The target is the co-chaperone DjlA N-terminal domain-containing protein.

Target sequence: MLGKLFGKKGREARAAMQVVQNRDLMQAIVYGAFYVAAADGDIGEDEIKKTEKLIANTPQLKGFGPELSNTMDRAEKDFHDGGHRILRMNAEKELKDLAHSPEEAAIVINVMLTIAEASGDIDEKEMAVLEKSAKLMGLSLKDYL

Starting minibinder: SRRARILAEQLRILRRFFGIEDPAVFRSLEEYKAAVDDGDPDGADEAARRLLRRVERLPELAAGVFRTIIRAIRRSQ

All structures and binding effects here are computed predictions, not experimental measurements.

## Trial 1

Problem: Binder Arg2, in helix 1, forms a salt bridge with target Asp143. How would binding shift with histidine in place of Arg2?

Solution: It would probably not shift. Histidine only grazes target Asp143, suggesting the bridge is dispensable. The starting design remains the parent, the best so far.

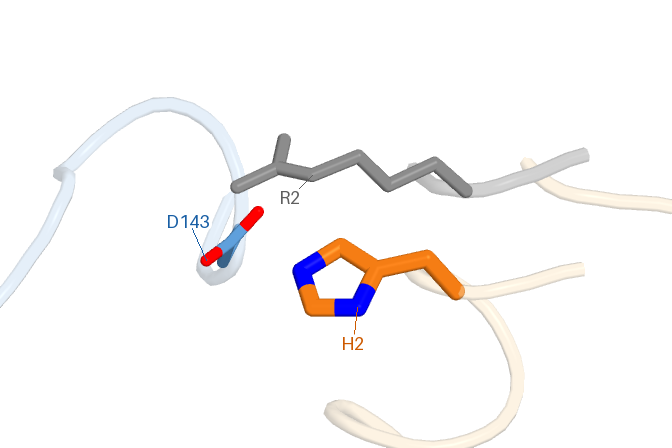
Histidine in place of Arg2 beside target Asp143, with the old side chain gray, the new orange and target residues blue. Here and below, any dashes link polar atoms that lie close in one sampled model; the text goes by what most predictions agree on, which may be fewer bonds.

## Trial 2

Problem: Binder Gln10 hydrogen-bonds to the target's Asn110 and Asp143 backbone and touches its Tyr144; binder Pro59, in a loop, meets target Pro59. True or false: asparagine in place of Gln10, with aspartate in place of Pro59, strengthens binding.

Solution: False; predicted binding is essentially unchanged, and the parent stays. Both positions keep their packing, but the shorter Asn10 loses both hydrogen bonds, which may matter little.

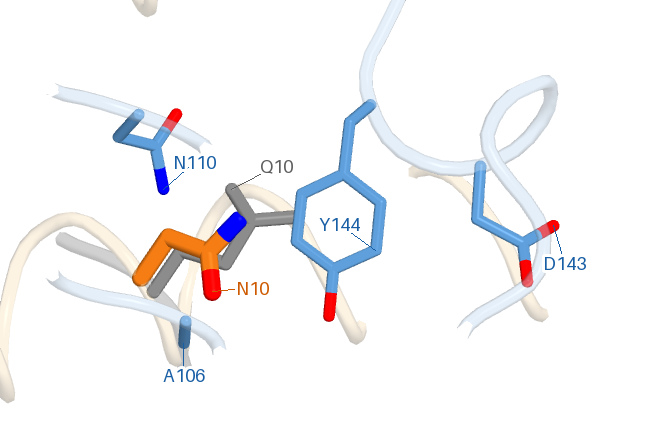
Asparagine in place of Gln10 near target Asn110, Asp143 and Tyr144.

## Trial 3

Problem: Binder Ile13 rests against target Glu103 and Ile107; binder Phe18 holds target Gln60 by packing and a backbone hydrogen bond. Any binding penalty from lysine in place of Ile13 and histidine in place of Phe18?

Solution: Yes, a large predicted penalty. No reliable pose emerges. Losing hydrophobic surface is a plausible cause, though neither mutation is isolated.

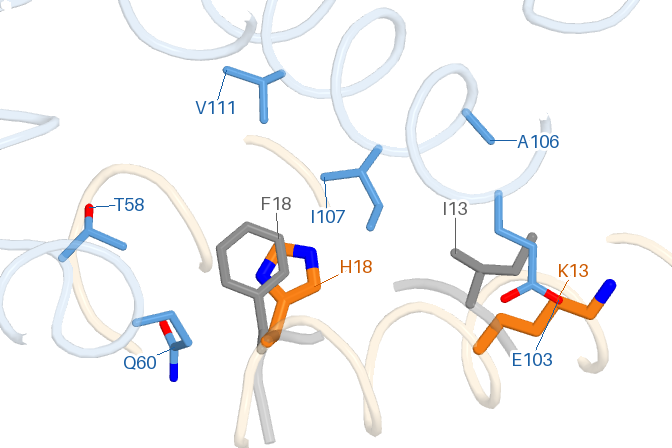
Binder mutations Lys13 and His18, overlaid on the parent's pose near target Gln60, Glu103 and Ile107.

## Trial 4

Problem: Binder Leu14 touches target Ile107 and Asn110; binder Phe17 nestles among target Leu25, Ile29, Gln60 and Ile107. With valine in place of Leu14 and histidine in place of Phe17, which way does binding move?

Solution: No directional change is predicted, so the parent stays. Both new residues touch only target Ile107. Fresh contacts from binder Gly64 and Ile69 may compensate.

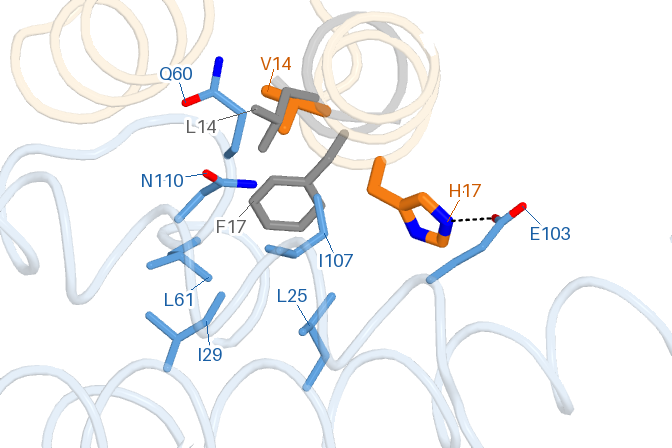
Binder mutations Val14 and His17 near target Leu25, Ile29 and Ile107.

## Trial 5

Problem: Binder Gln10 contacts target Asn110, Asp143 and Tyr144; binder Thr68, in helix 4, hydrogen-bonds to target Glu117. How would binding shift with asparagine in place of Gln10 and valine in place of Thr68?

Solution: It would probably strengthen, and this variant becomes the parent. Asn10 bonds to target Asn110, Val68 packs against target Leu113 and Thr114, and binder Arg71 and Arg75 form salt bridges with target Glu117. Trading threonine's hydroxyl for a methyl may suit this patch, but neither mutation is tested alone.

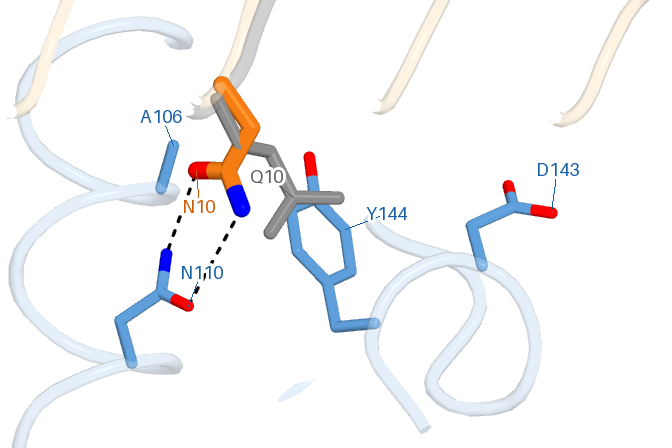
Asparagine in place of Gln10 beside target Ala106, Asn110 and Tyr144.

## Trial 6

Problem: Binder Glu9, in helix 1, lies near target Glu103, which is also negative. True or false: isoleucine in place of Glu9 strengthens binding.

Solution: True, predicted binding improves, making this the parent. Ile9 rests against target Glu103, probably replacing repulsion with packing. The pose shifts, bringing binder Ile13 onto target Ala106 and binder Phe17 onto target Leu61.

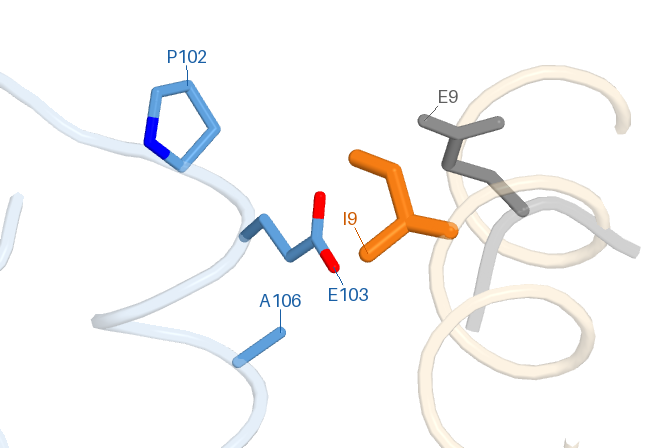
Isoleucine in place of Glu9 near target Pro102, Glu103 and Ala106.

## Trial 7

Problem: Binder Arg67, in helix 4, forms a salt bridge with target Glu117. Any binding penalty from isoleucine in place of Arg67?

Solution: Yes, a large one is predicted. Ile67 finds no lasting contact, and binder Arg71 loses contacts with target Tyr144 and Leu145. The charge pair likely helps position this helix.

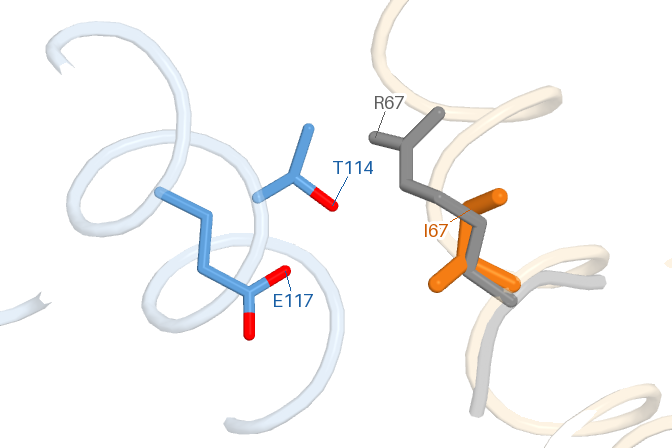
Isoleucine in place of Arg67 near target Thr114 and Glu117.

## Trial 8

Problem: Binder Val68 now touches target Tyr144. Binder Arg71 pairs with target Glu117 and hydrogen-bonds to the backbone of target Tyr144 and Leu145. Which way does binding move with leucine in place of Val68 and serine in place of Arg71?

Solution: Downward: predicted binding deteriorates. Leu68 meets target Asn110 and Leu113, while Ser71 makes no stable contact. Serine's short reach and missing charge may explain the loss, though leucine could contribute.

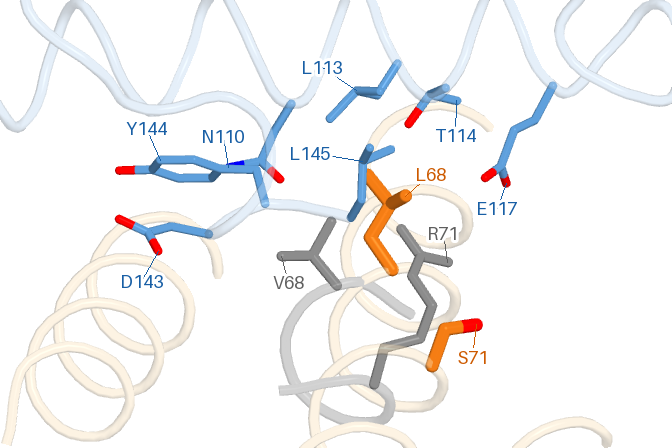
Binder mutations Leu68 and Ser71 near target Asn110, Leu113, Glu117 and Tyr144.

## Trial 9

Problem: Binder Leu61, in helix 4, sits among target Leu54, Thr58, Val111 and Thr114. How would binding shift with methionine in place of Leu61?

Solution: It would probably hold steady, and the parent is kept. Methionine retains all those partners except target Thr114, suggesting this patch accepts another flexible hydrophobic side chain.

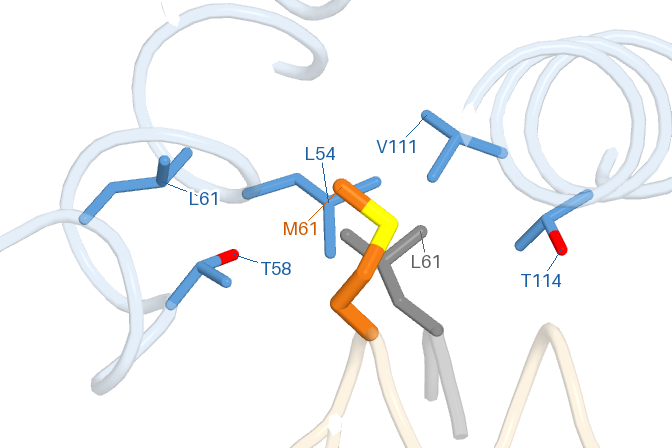
Methionine in place of binder Leu61 among target Leu54, Thr58 and Val111.

## Trial 10

Problem: Binder Val68 touches target Tyr144; binder Arg71 holds target Glu117, Tyr144 and Leu145. True or false: glutamate in place of Val68, with methionine in place of Arg71, strengthens binding.

Solution: False; predicted binding gets far weaker, with no dependable pose. Adding an acid while removing a positive charge near target Glu117 may be jointly responsible.

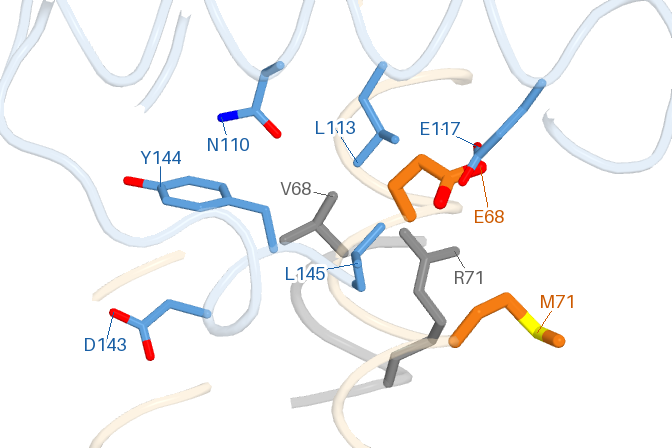
Binder mutations Glu68 and Met71, overlaid on the parent's pose near target Glu117 and Tyr144.

## Trial 11

Problem: Binder Arg71 engages both target Glu117 and the target's terminal backbone. Any binding penalty from leucine in place of Arg71 alone?

Solution: Yes, a large predicted penalty. Leu71 keeps no consistent contact. This isolates position 71, where arginine's charge and hydrogen-bond donors appear to supply what a hydrocarbon cannot.

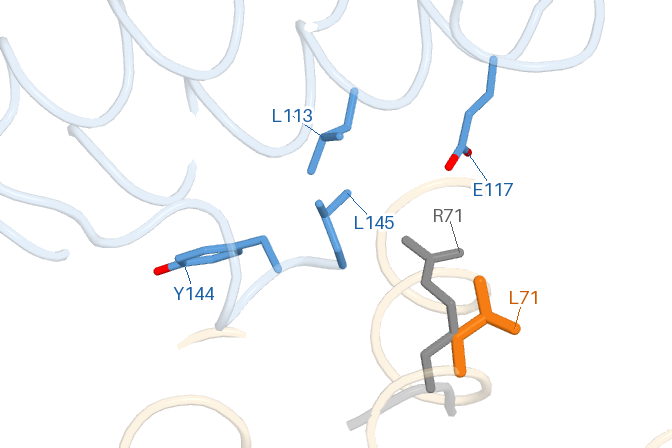
Leucine in place of Arg71 near target Glu117, Tyr144 and Leu145.

## Trial 12

Problem: Binder Phe18 contacts target Gln60, and binder Val65 touches target Asn110. Which way does binding move with tyrosine in place of Phe18 and phenylalanine in place of Val65?

Solution: Sharply downward, as modelled. Tyr18 keeps the backbone bond to target Gln60 but loses the packing; Phe65 still meets target Asn110. The pose shifts, and binder Ile9 and Val68 lose contacts. Extra bulk at either mutated position may be responsible.

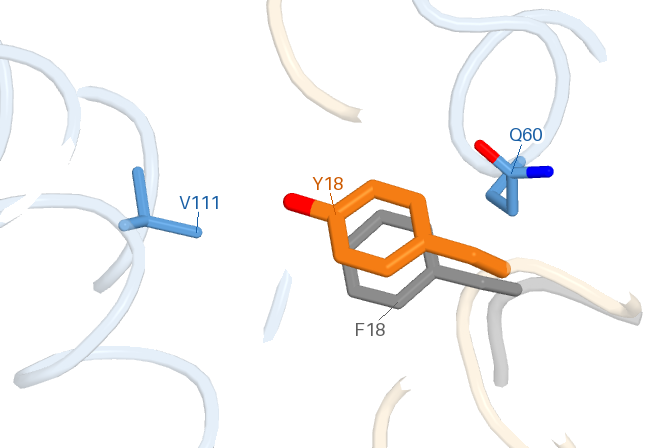
Tyrosine in place of Phe18 near target Gln60 and Val111.

## Trial 13

Problem: Binder Phe17 sits among target Leu25, Ile29, Leu61 and Ile107; binder Arg71 pairs with target Glu117. How would binding shift with tyrosine in place of Phe17 and glutamate in place of Arg71?

Solution: It would likely weaken greatly. The pose is uncertain, but a hydroxyl among hydrophobic residues and an acid facing target Glu117 could both be costly.

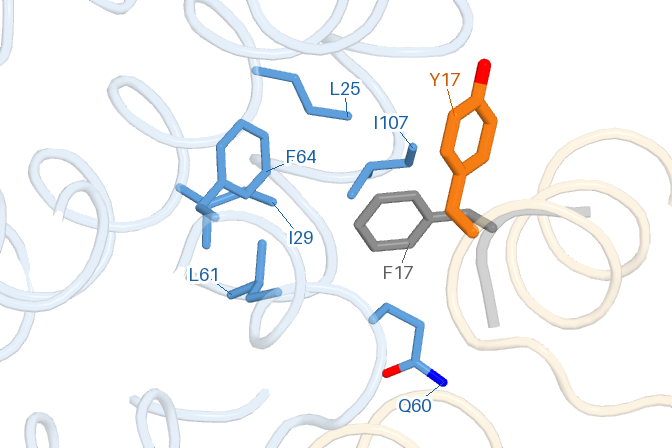
Tyrosine in place of Phe17, overlaid on the parent's pose near target Leu25, Ile29 and Ile107.

## Trial 14

Problem: Binder Val68 lies against target Tyr144. True or false: tyrosine in place of Val68 strengthens binding.

Solution: False; computed binding gets much weaker. Tyr68 only brushes target Asn110 and Tyr144, and binder Arg71 and Arg75 each lose a bond to the target's backbone. The ring is probably too bulky.

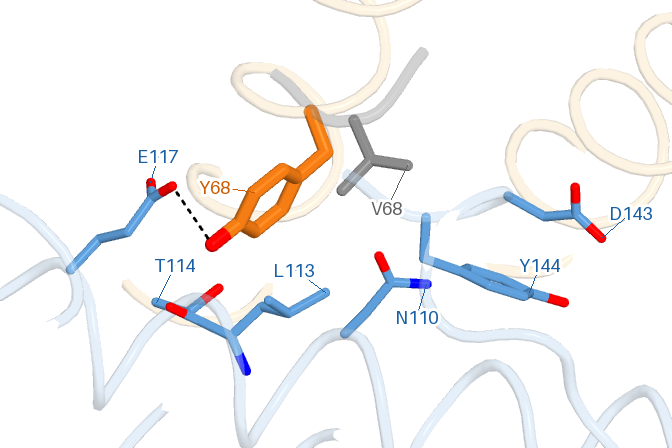
Tyrosine in place of Val68 near target Asn110, Leu113 and Tyr144.

## Trial 15

Problem: Binder Pro59 grazes target Gln60; binder Arg75 hydrogen-bonds to the backbone of target Asp143 and Leu145. Any binding penalty from glycine in place of Pro59 and lysine in place of Arg75?

Solution: None is predicted, and no bonus either, so the parent stays. Gly59 has no regular partner, while Lys75 bonds to the backbone of target Lys142, perhaps an adequate substitute.

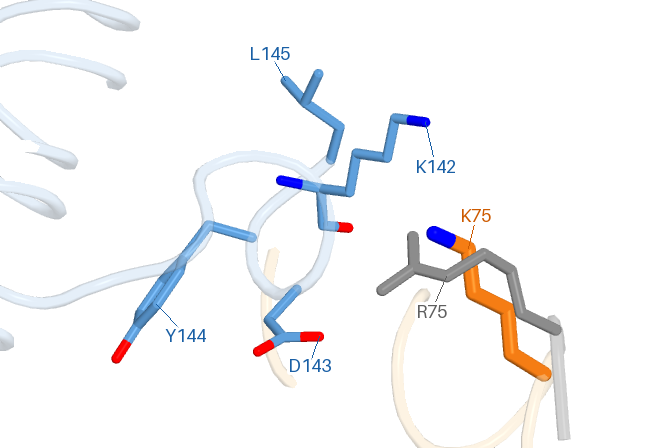
Lysine in place of Arg75 near target Lys142, Asp143 and Leu145.

## Trial 16

Problem: Binder Asn10 hydrogen-bonds to target Asn110. Which way does binding move with aspartate in place of Asn10?

Solution: Downward: predicted binding deteriorates greatly. Asp10 bonds to both target Asn110 and Tyr144, so its own contacts do not explain the drop. Its charge may drive the accompanying pose shift, which separates binder Ile9 and Arg12 from target Glu103.

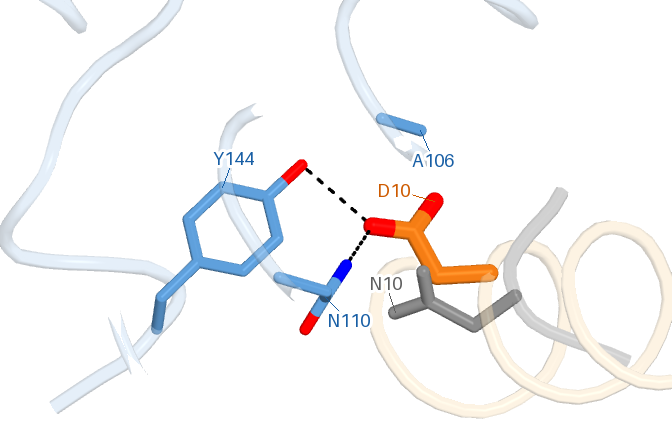
Aspartate in place of Asn10 near target Ala106, Asn110 and Tyr144.

## What the predictions favor

The best design comes from trial 6, with isoleucine in place of Glu9, asparagine in place of Gln10 and valine in place of Thr68.

Final sequence: SRRARILAINLRILRRFFGIEDPAVFRSLEEYKAAVDDGDPDGADEAARRLLRRVERLPELAAGVFRVIIRAIRRSQ

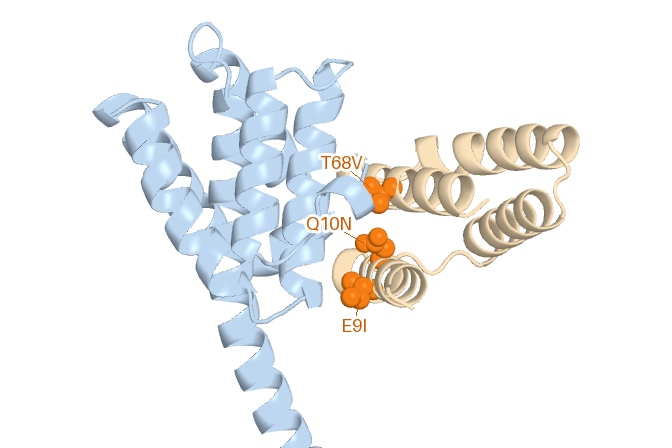
The final complex, with the target pale blue, the binder pale orange and mutated side chains as orange spheres.

On binder helix 1, the predictions favor nonpolar Ile9 beside target Glu103, a neutral amide at position 10 facing target Asn110, and hydrophobic Ile13, Phe17 and Phe18 across the target's Ile107 and Gln60 region, although His17 is tolerated alongside Val14.

On binder helix 4, they favor leucine or methionine at 61, compact valines at 65 and 68, and arginines at 67 and 71 paired with target Glu117. Binder positions 2, 59 and 75 appear more forgiving.

The clearest things to avoid in the binder are acids at 9 or 10, tyrosine at 68, and hydrophobic replacements for Arg67 or Arg71. Cautions against polar residues at 13 and 18, tyrosine at 17 and bulk at 65 rest only on paired mutations.